The target was a beta-1,4-galactosyltransferase from Thalassomonas: MIFVTVGTFYFDPLIKALDALVAKGVIKEKVICQIGKGRYEPSHCEYFRYTQEIEPYIAQADLVICHGGTGSVLNLLLEEKKFLAVANTELADDHQTEFLSALAKDVPISWIRDLNKLEQVLVGGNIQPLPLSEYDFFNYNLCSDLVDFIKA

The starting design was a helical minibinder of 91 residues: MSEREELREELRRLIKQYRATSDPDEREDIAADMLFGFAEVVKLLPGNPAYQVQYLFLLDAGYALKAKDPGYPKKARELVLKIVDEVVANV

Folding the sequences together gives this model.
């Protein structure tokens, strides 16, 4: 099963692109989409807007396709999930691209900005789970640096 | 007063408020303000190679907690609150 999440906002171009790939038989797995506030309702994927518990969907997924929200990506890294992050460029600024490109300097995440690359990455890409412990960017002395600054 | 000293004084004030407040909603609101301040500290620390990722993460977490965003994942929320509690415990 592939789980797709755009969070609680919207990312209709991603949902449309995935729906089309299922319709064409490129994606053969069951696809479940969290579409948030999106207006596009896929015809070839199961979907919902909101849930109190997203964790069962993530746990059952063999692959997660997510937007580039910092909380969503961090959660998938902490779960050690196989995922593809797609930067949502429909937001007011390019915040998700900035985050994903900065993270990719230290963590070999699978991510795209251009939806024209979606099929290529899903068919021929080598998306691997990433153990967060090997890329300990959140434990890089953050708490001690903050404490030292505040006490100075 | 320097930018660093103003930020330091603001964070010390927020920590005092956090320690003195028992209401969970008020504590989370104060925690959100601390996360914004932590993001600013990270930008000021020279030689932090992870600062861009940490800055964006802390900033977004602050906004998510302030807005009580139901879409902010549980594990991410738990991690940022653990960071707040650890800093408060050691200052």
């Amino acid at each position: 099963m592939i789980f797709v999440t755009v969070g609680t906002f919207y990312f209709d171009p991603l949902i449309k692109a995935l729906d089309a790939l299922v319709a064409k038989g490129v994606i053969k797995e069951k696809v479940i989409c969290q579409i948030g506030k999106g207006r596009y309702e896929p015809s070839h994927c199961e979907y919902f807007r909101y849930t109190q518990e997203i964790e069962p969907y993530i746990a059952q997924a063999d692959l997660v396709i997510c937007h580039g929200g910092t909380g969503s990506v961090l959660n998938l890294l902490l779960e050690e999930k196989k995922f593809l992050a797609v930067a949502n460029t429909e937001l007011a600024d390019d915040h998700q691209t900035e985050f994903l490109s900065a993270l990719a300097k230290d963590v070999p995440i699978s991510w795209i900005r251009d939806l024209n690359k979606l099929e290529q990455v899903l068919v021929g890409g080598n998306i691997q789970p990433l153990p967060l412990s090997e890329y300990d960017f959140f434990n890089y002395n953050l708490c001690s640096d903050l404490v030292d600054f505040i006490k100075a | 007063m320097s930018e660093r000293e103003e930020l330091r004084e603001e964070l010390r004030r927020l920590i005092k408020q956090y320690r003195a407040t028992s209401d969970p909603d008020e504590r989370e609101d104060i925690a959100a303000d601390m996360l914004f301040g932590f993001a600013e500290v990270v930008k000021l620390l020279p030689g932090n190679p992870a600062y861009q990722v940490q800055y964006l993460f802390l900033l977004d977490a602050g906004y998510a907690l302030k807005a009580k965003d139901p879409g902010y994942p549980k594990k991410a929320r738990e991690l940022v609150l653990k960071i707040v509690d650890e800093v408060v415990a050691n200052v």

The site had two main parts. Binder helices 1, 2 and 4 gathered around the target's C-terminal helix, with its hydrophobic Leu146, Val147, Phe149 and Ile150. Binder helix 3 and the start of helix 4 covered a surface formed by target Thr70 to Glu79 and His95 to Leu103.

All structures and binding effects described here were predicted by computation, and none was measured experimentally. Each round made substitutions in the reference, the best design so far, and was compared with it. Residues belong to the binder unless identified as the target's.

## Round 1: Positions 49 and 86

For Pro49Trp/Glu86Met, the model expected binding to fall. In helix 3, Pro49 had rested against target Tyr140, whereas tryptophan met target Asp106 instead. In helix 4, Met86 kept the contact with target Cys143 and added target Phe138. Replacing a compact proline with a bulky ring may have spoiled the fit, but neither substitution was tested alone. Both were discarded.

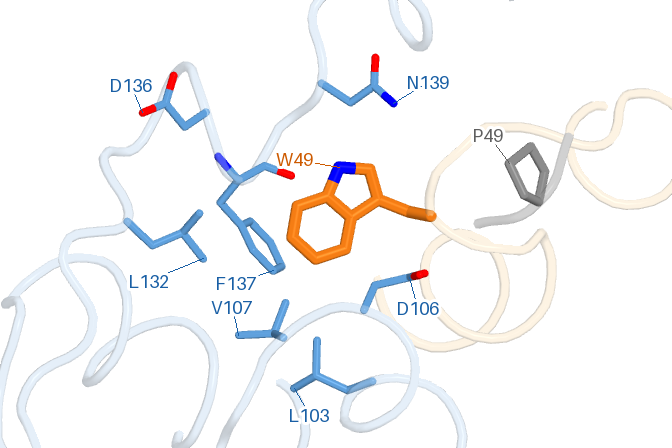
Pro49Trp near target Asp106 and Phe137, with the old binder laid onto the new pose, the old side chain gray, the new one orange and target residues blue. Dashes in these pictures mark polar contacts in a single prediction; the discussion ignores those that don't recur across predictions.

## Round 2: Positions 11 and 56

With Leu11Ala/Leu56Gln included, the binder was predicted to track the reference closely. Alanine in helix 1 still reached target Ile150. In helix 3, Gln56 kept target Phe99 but exchanged target His95 and Glu98 for Thr70. Asp60 also lost its hydrogen bond to target His95, suggesting that this bond was dispensable. The reference stood.

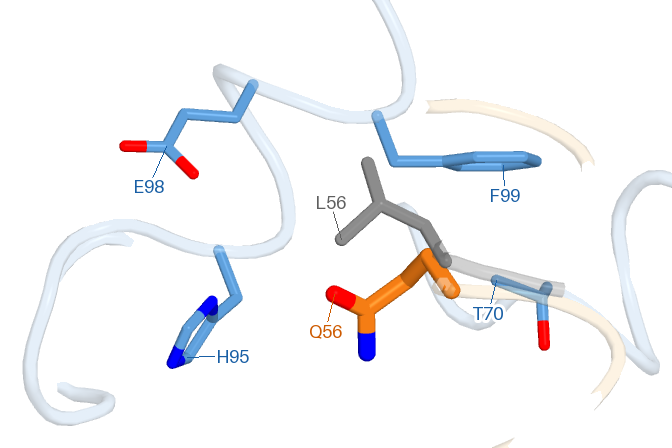
Leu56Gln among target Thr70, His95, Glu98 and Phe99.

## Round 3: Positions 52 and 60

For Gln52Glu/Asp60Leu, predicted binding was sharply down. Asp60, in helix 3, had hydrogen-bonded to target Thr70 and His95; leucine, whose side chain cannot form such bonds, only grazed target Leu74. Position 52 left target Ala102 and just brushed target Thr70. Loss of a polar anchor was a plausible cause, although the paired substitutions left this uncertain. Neither was kept.

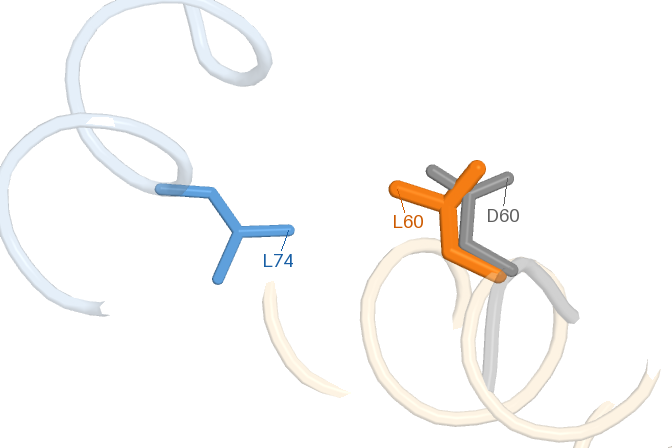
Asp60Leu beside target Leu74, with the old binder laid onto the new pose.

## Round 4: Position 87

Val87Leu made no appreciable difference to computed complex formation. The longer side chain in helix 4 retained target Leu146 and Val147, while it and its neighbors Ile83 and Glu86 lost contact with target Cys143. Either aliphatic residue appeared to suit this hydrophobic patch, and valine stayed.

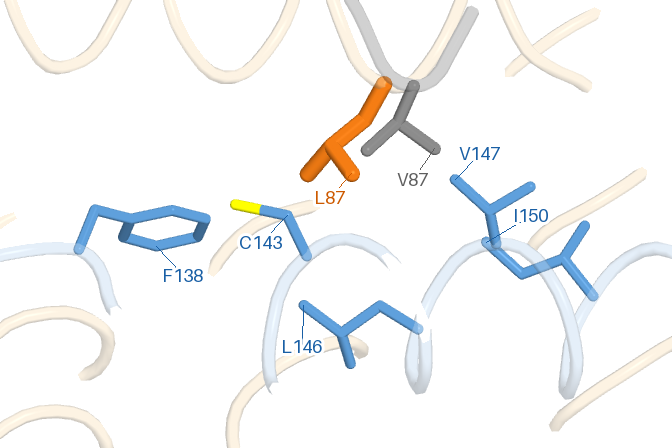
Val87Leu with target Cys143, Leu146 and Val147.

## Round 5: Positions 11 and 60

Predicted binding by the Leu11Ile/Asp60Leu variant trailed far behind that of the reference. Ile11 preserved the contact with target Ile150, but Leu60 again gave up the hydrogen bonds to target Thr70 and His95, and the binder shifted on the target. Both large losses so far shared Asp60Leu, making it the likelier cause. The pair was rejected.

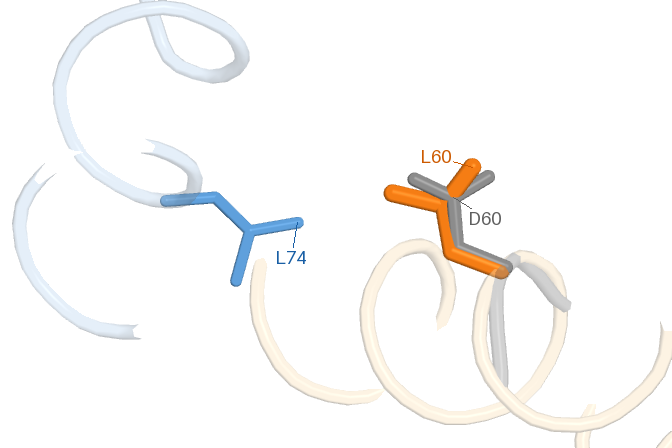
Asp60Leu near target Leu74, with the old binder superimposed on the new pose.

## Round 6: Positions 4 and 12

For Arg4Glu/Arg12Ala, the model expected binding to hold. Glu4 still lay against target Phe149, while Ala12 lost the arginine's hydrogen bonds to the backbone of target Ile150 and Ala152. These bonds from helix 1 apparently added little, perhaps because water competes well at a chain end. The reference was unchanged.

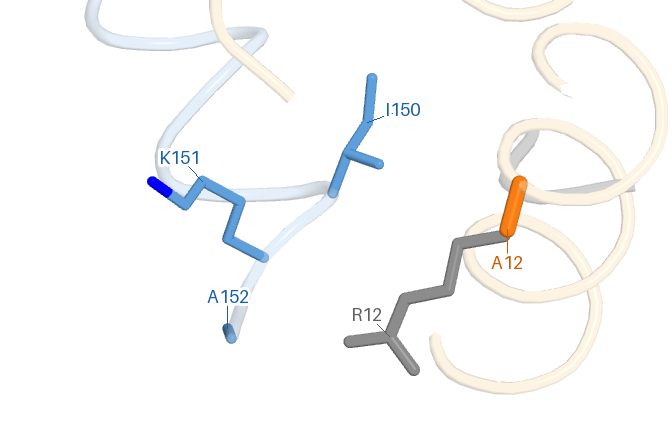
Arg12Ala beside target Ile150, Lys151 and Ala152.

## Round 7: Position 45

Carrying Leu45Ser, the binder was expected to stay level with the reference. This loop leucine had touched target Asp145, a charged partner offering little hydrophobic surface, and serine made no lasting contact. Elsewhere, Gln54 gained a hydrogen bond to the backbone of target Phe138. Leucine was retained.

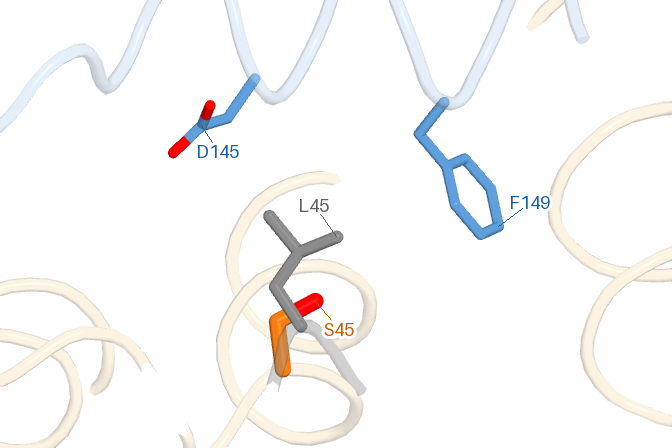
Leu45Ser near target Asp145 and Phe149.

## Round 8: Position 83

For Ile83Phe, predicted binding was flat. Isoleucine in helix 4 had contacted target Cys143, and the aromatic ring also reached target Phe138, Leu142 and Leu146. Tyr51 gained hydrogen bonds to the target backbone, but Val87 and Val91 lost contacts, which may have offset the gains. The substitution was not adopted.

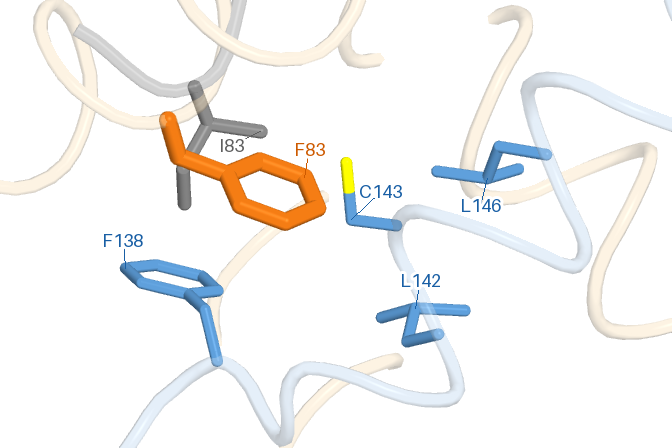
Ile83Phe among target Phe138, Leu142, Cys143 and Leu146.

## Round 9: Positions 60 and 79

The computed consequence of Asp60Trp/Leu79Asp was a large loss of binding. Trp60 abandoned the aspartate's polar partners for target Gly71, Leu74, Asn75 and Leu78. In helix 4, Asp79 lost the leucine's contact with target Leu74. The pair removed hydrogen bonds and put a charge near hydrophobic surface, either of which could have been costly. Both were dropped.

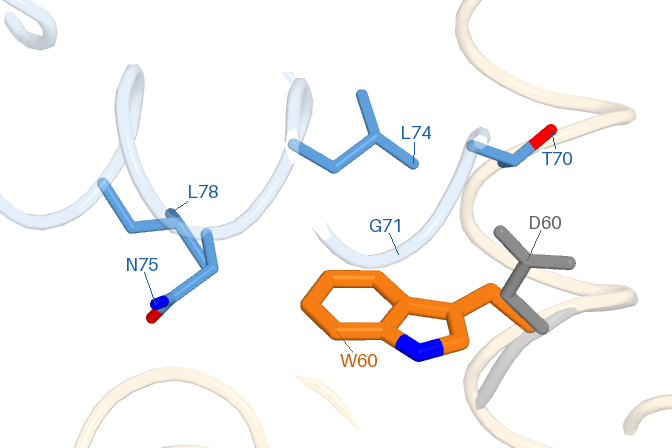
Asp60Trp with target Thr70, Gly71, Leu74, Asn75 and Leu78, the old binder laid onto the new pose.

## Round 10: Position 60

Modelled binding by the Asp60Trp variant trailed that of the reference. Tryptophan lay against target Thr70 and His95 without hydrogen-bonding to either, so bulk apparently could not replace the polar interaction. The loss was smaller than in round 9, implying that Leu79Asp had done additional harm there. Aspartate remained.

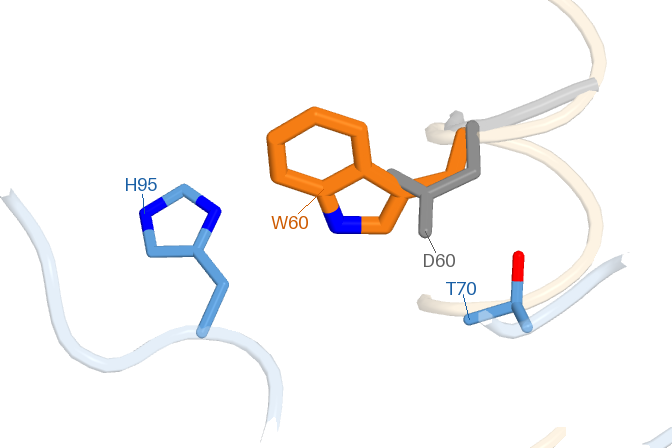
Asp60Trp beside target Thr70 and His95.

## Round 11: Position 90

For Asn90Asp, the model expected little change in binding. These similarly shaped residues both touched target Val147 from the end of helix 4, where solvent could probably accommodate the new charge. The reference stood.

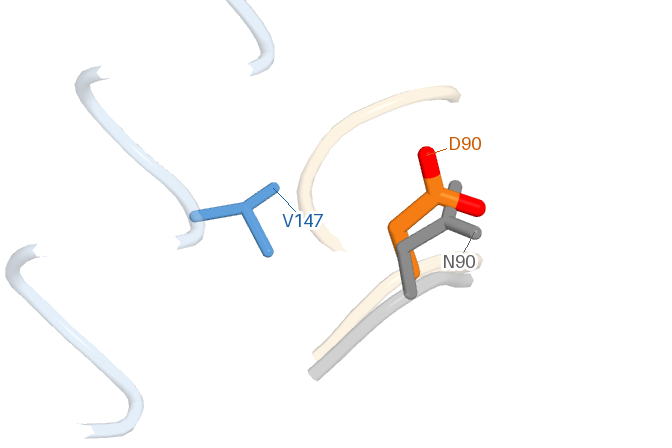
Asn90Asp next to target Val147.

## Round 12: Position 38

With Phe38Ile included, the binder was predicted to underperform the reference. Isoleucine in helix 2 still met target Leu146, but Ala76 and Leu79 parted from target Leu74, and Asp60 lost its bond to target His95. The larger ring may have supported the wider packing, though some of these losses had been harmless earlier and the contacts did not fully explain the result. Phenylalanine was kept.

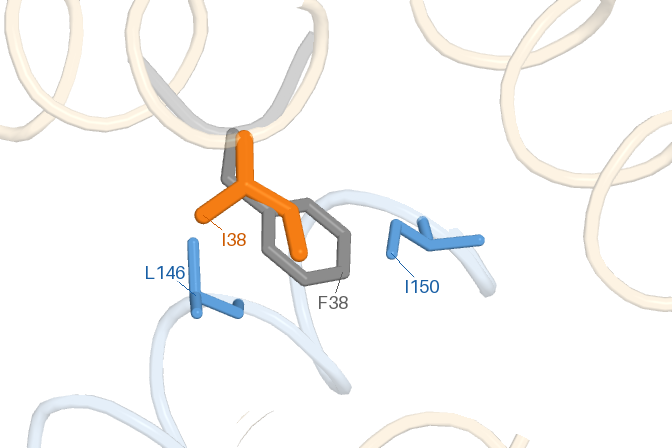
Phe38Ile with target Leu146 and Ile150.

## Round 13: Position 8

The prediction for Arg8Val was essentially unchanged binding. Valine kept contact with target Phe149 and Ile150, but lost target Ala152 and the hydrogen bond to the target Phe149 backbone. As in round 6, polar links from helix 1 seemed expendable. The substitution was not carried forward.

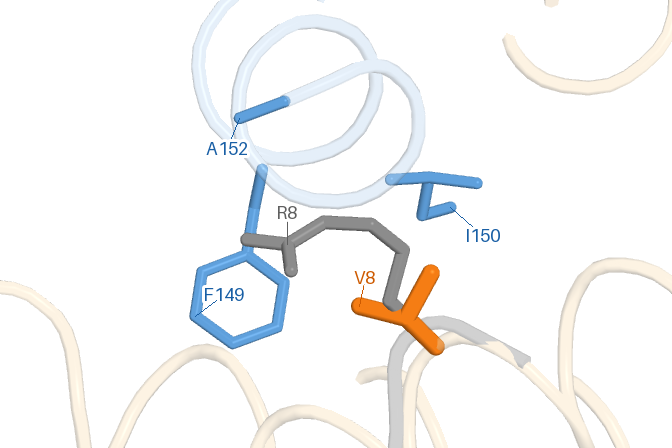
Arg8Val near target Phe149, Ile150 and Ala152.

## Round 14: Position 53

Val53Ala brought a gain in computed binding. Alanine in helix 3 kept the valine's contacts with target Ala102, Leu103 and Phe137 and added target Phe99, while Leu79 reached target Leu78. A smaller side chain may have let the helices sit closer, and alanine also favors helical structure more than beta-branched valine does. This variant became the reference.

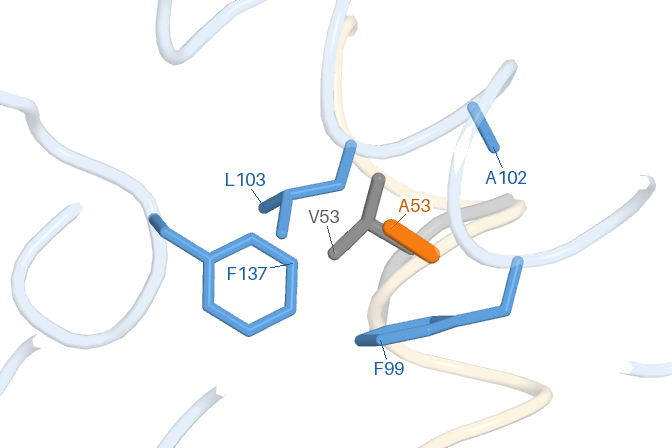
Val53Ala among target Phe99, Ala102, Leu103 and Phe137.

## Round 15: Position 19

Predicted binding by the Arg19Lys variant resembled that of the new reference. Neither residue made a persistent target contact from this helix 1 position, and the positive charge was conserved. Arginine stayed.

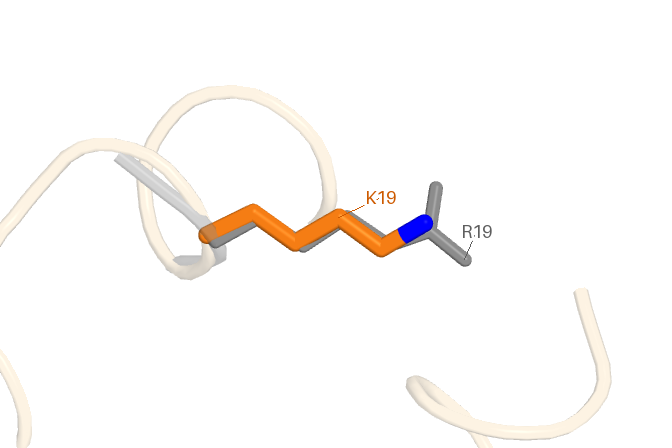
Arg19Lys, with no target residue close enough to be drawn.

## Round 16: Positions 41 and 71

For Val41Ala/Gly71Tyr, the model expected binding to rise. The binder's loop Gly71 had scarcely reached target Thr8, whereas tyrosine lay against target Thr8, Tyr50, Thr51 and Gln52. In helix 2, Ala41 lost target Leu146 but kept target Phe149, which Leu45 now also touched. The tyrosine's broad ring, covering little-used target loops, offered the likelier explanation, but its effect was not isolated. Both substitutions entered the reference.

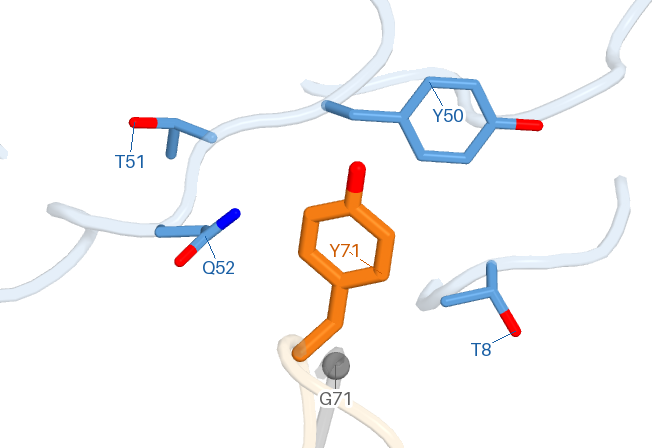
Gly71Tyr with target Thr8, Tyr50, Thr51 and Gln52.

## Round 17: Positions 52 and 75

With Gln52Glu/Lys75Gly included, the binder was predicted to remain close to the reference. Glu52 lost the glutamine's hydrogen bond to target Glu98. In helix 4, Gly75 lost the lysine's salt bridge to target Glu79 and contact with target Leu78, while its backbone still bonded to target Asn75. These side chains seemed dispensable, further implicating Asp60Leu in round 3. Neither substitution was kept.

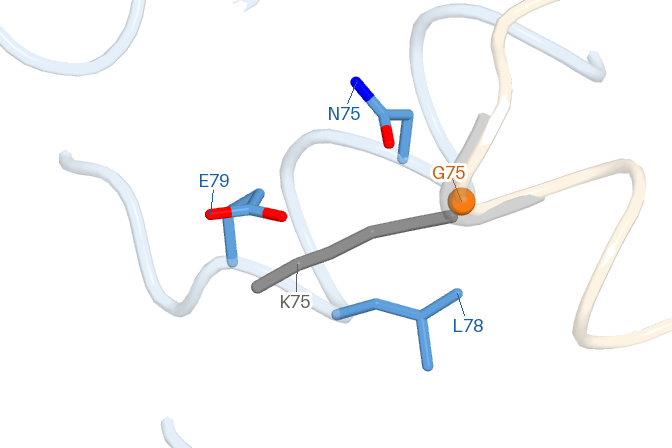
Lys75Gly near target Asn75, Leu78 and Glu79.

## The resulting design

The best design carried Val41Ala/Val53Ala/Gly71Tyr and was predicted to bind better than the start, with a confidently modelled interface: MSEREELREELRRLIKQYRATSDPDEREDIAADMLFGFAEAVKLLPGNPAYQAQYLFLLDAGYALKAKDPYYPKKARELVLKIVDEVVANV

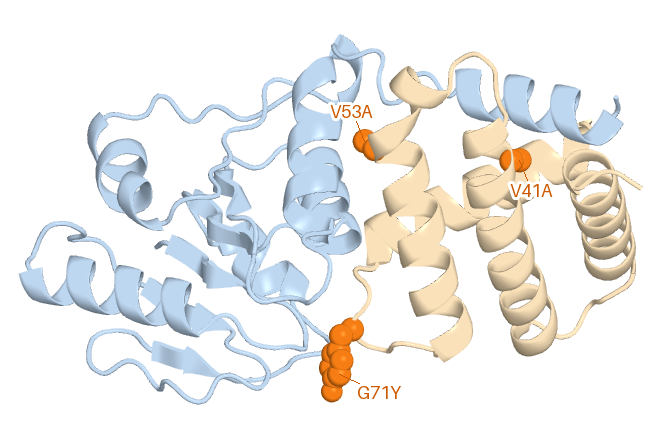
The final complex, with the target pale blue, the binder pale orange and the side chains of Val41Ala/Val53Ala/Gly71Tyr as orange spheres.

The predictions favored a polar anchor set within well-fitted hydrophobic packing. That meant aspartate at binder position 60 to hydrogen-bond near target Thr70 and His95, a small alanine at 53 against target Phe99, Ala102 and Leu103, and phenylalanine at 38 against target Leu146. Leucine suited position 79, and tyrosine at 71, tested only together with alanine at 41, extended the interface onto the target's loops. Nonpolar residues at 11, 83 and 87 covered the target's C-terminal helix with some latitude in size, whereas the hydrogen bonds from helix 1 and the Lys75 salt bridge appeared optional.

The predictions disfavored leucine or tryptophan at 60, isoleucine at 38, the Pro49Trp/Glu86Met pair and, probably, a negative charge at 79.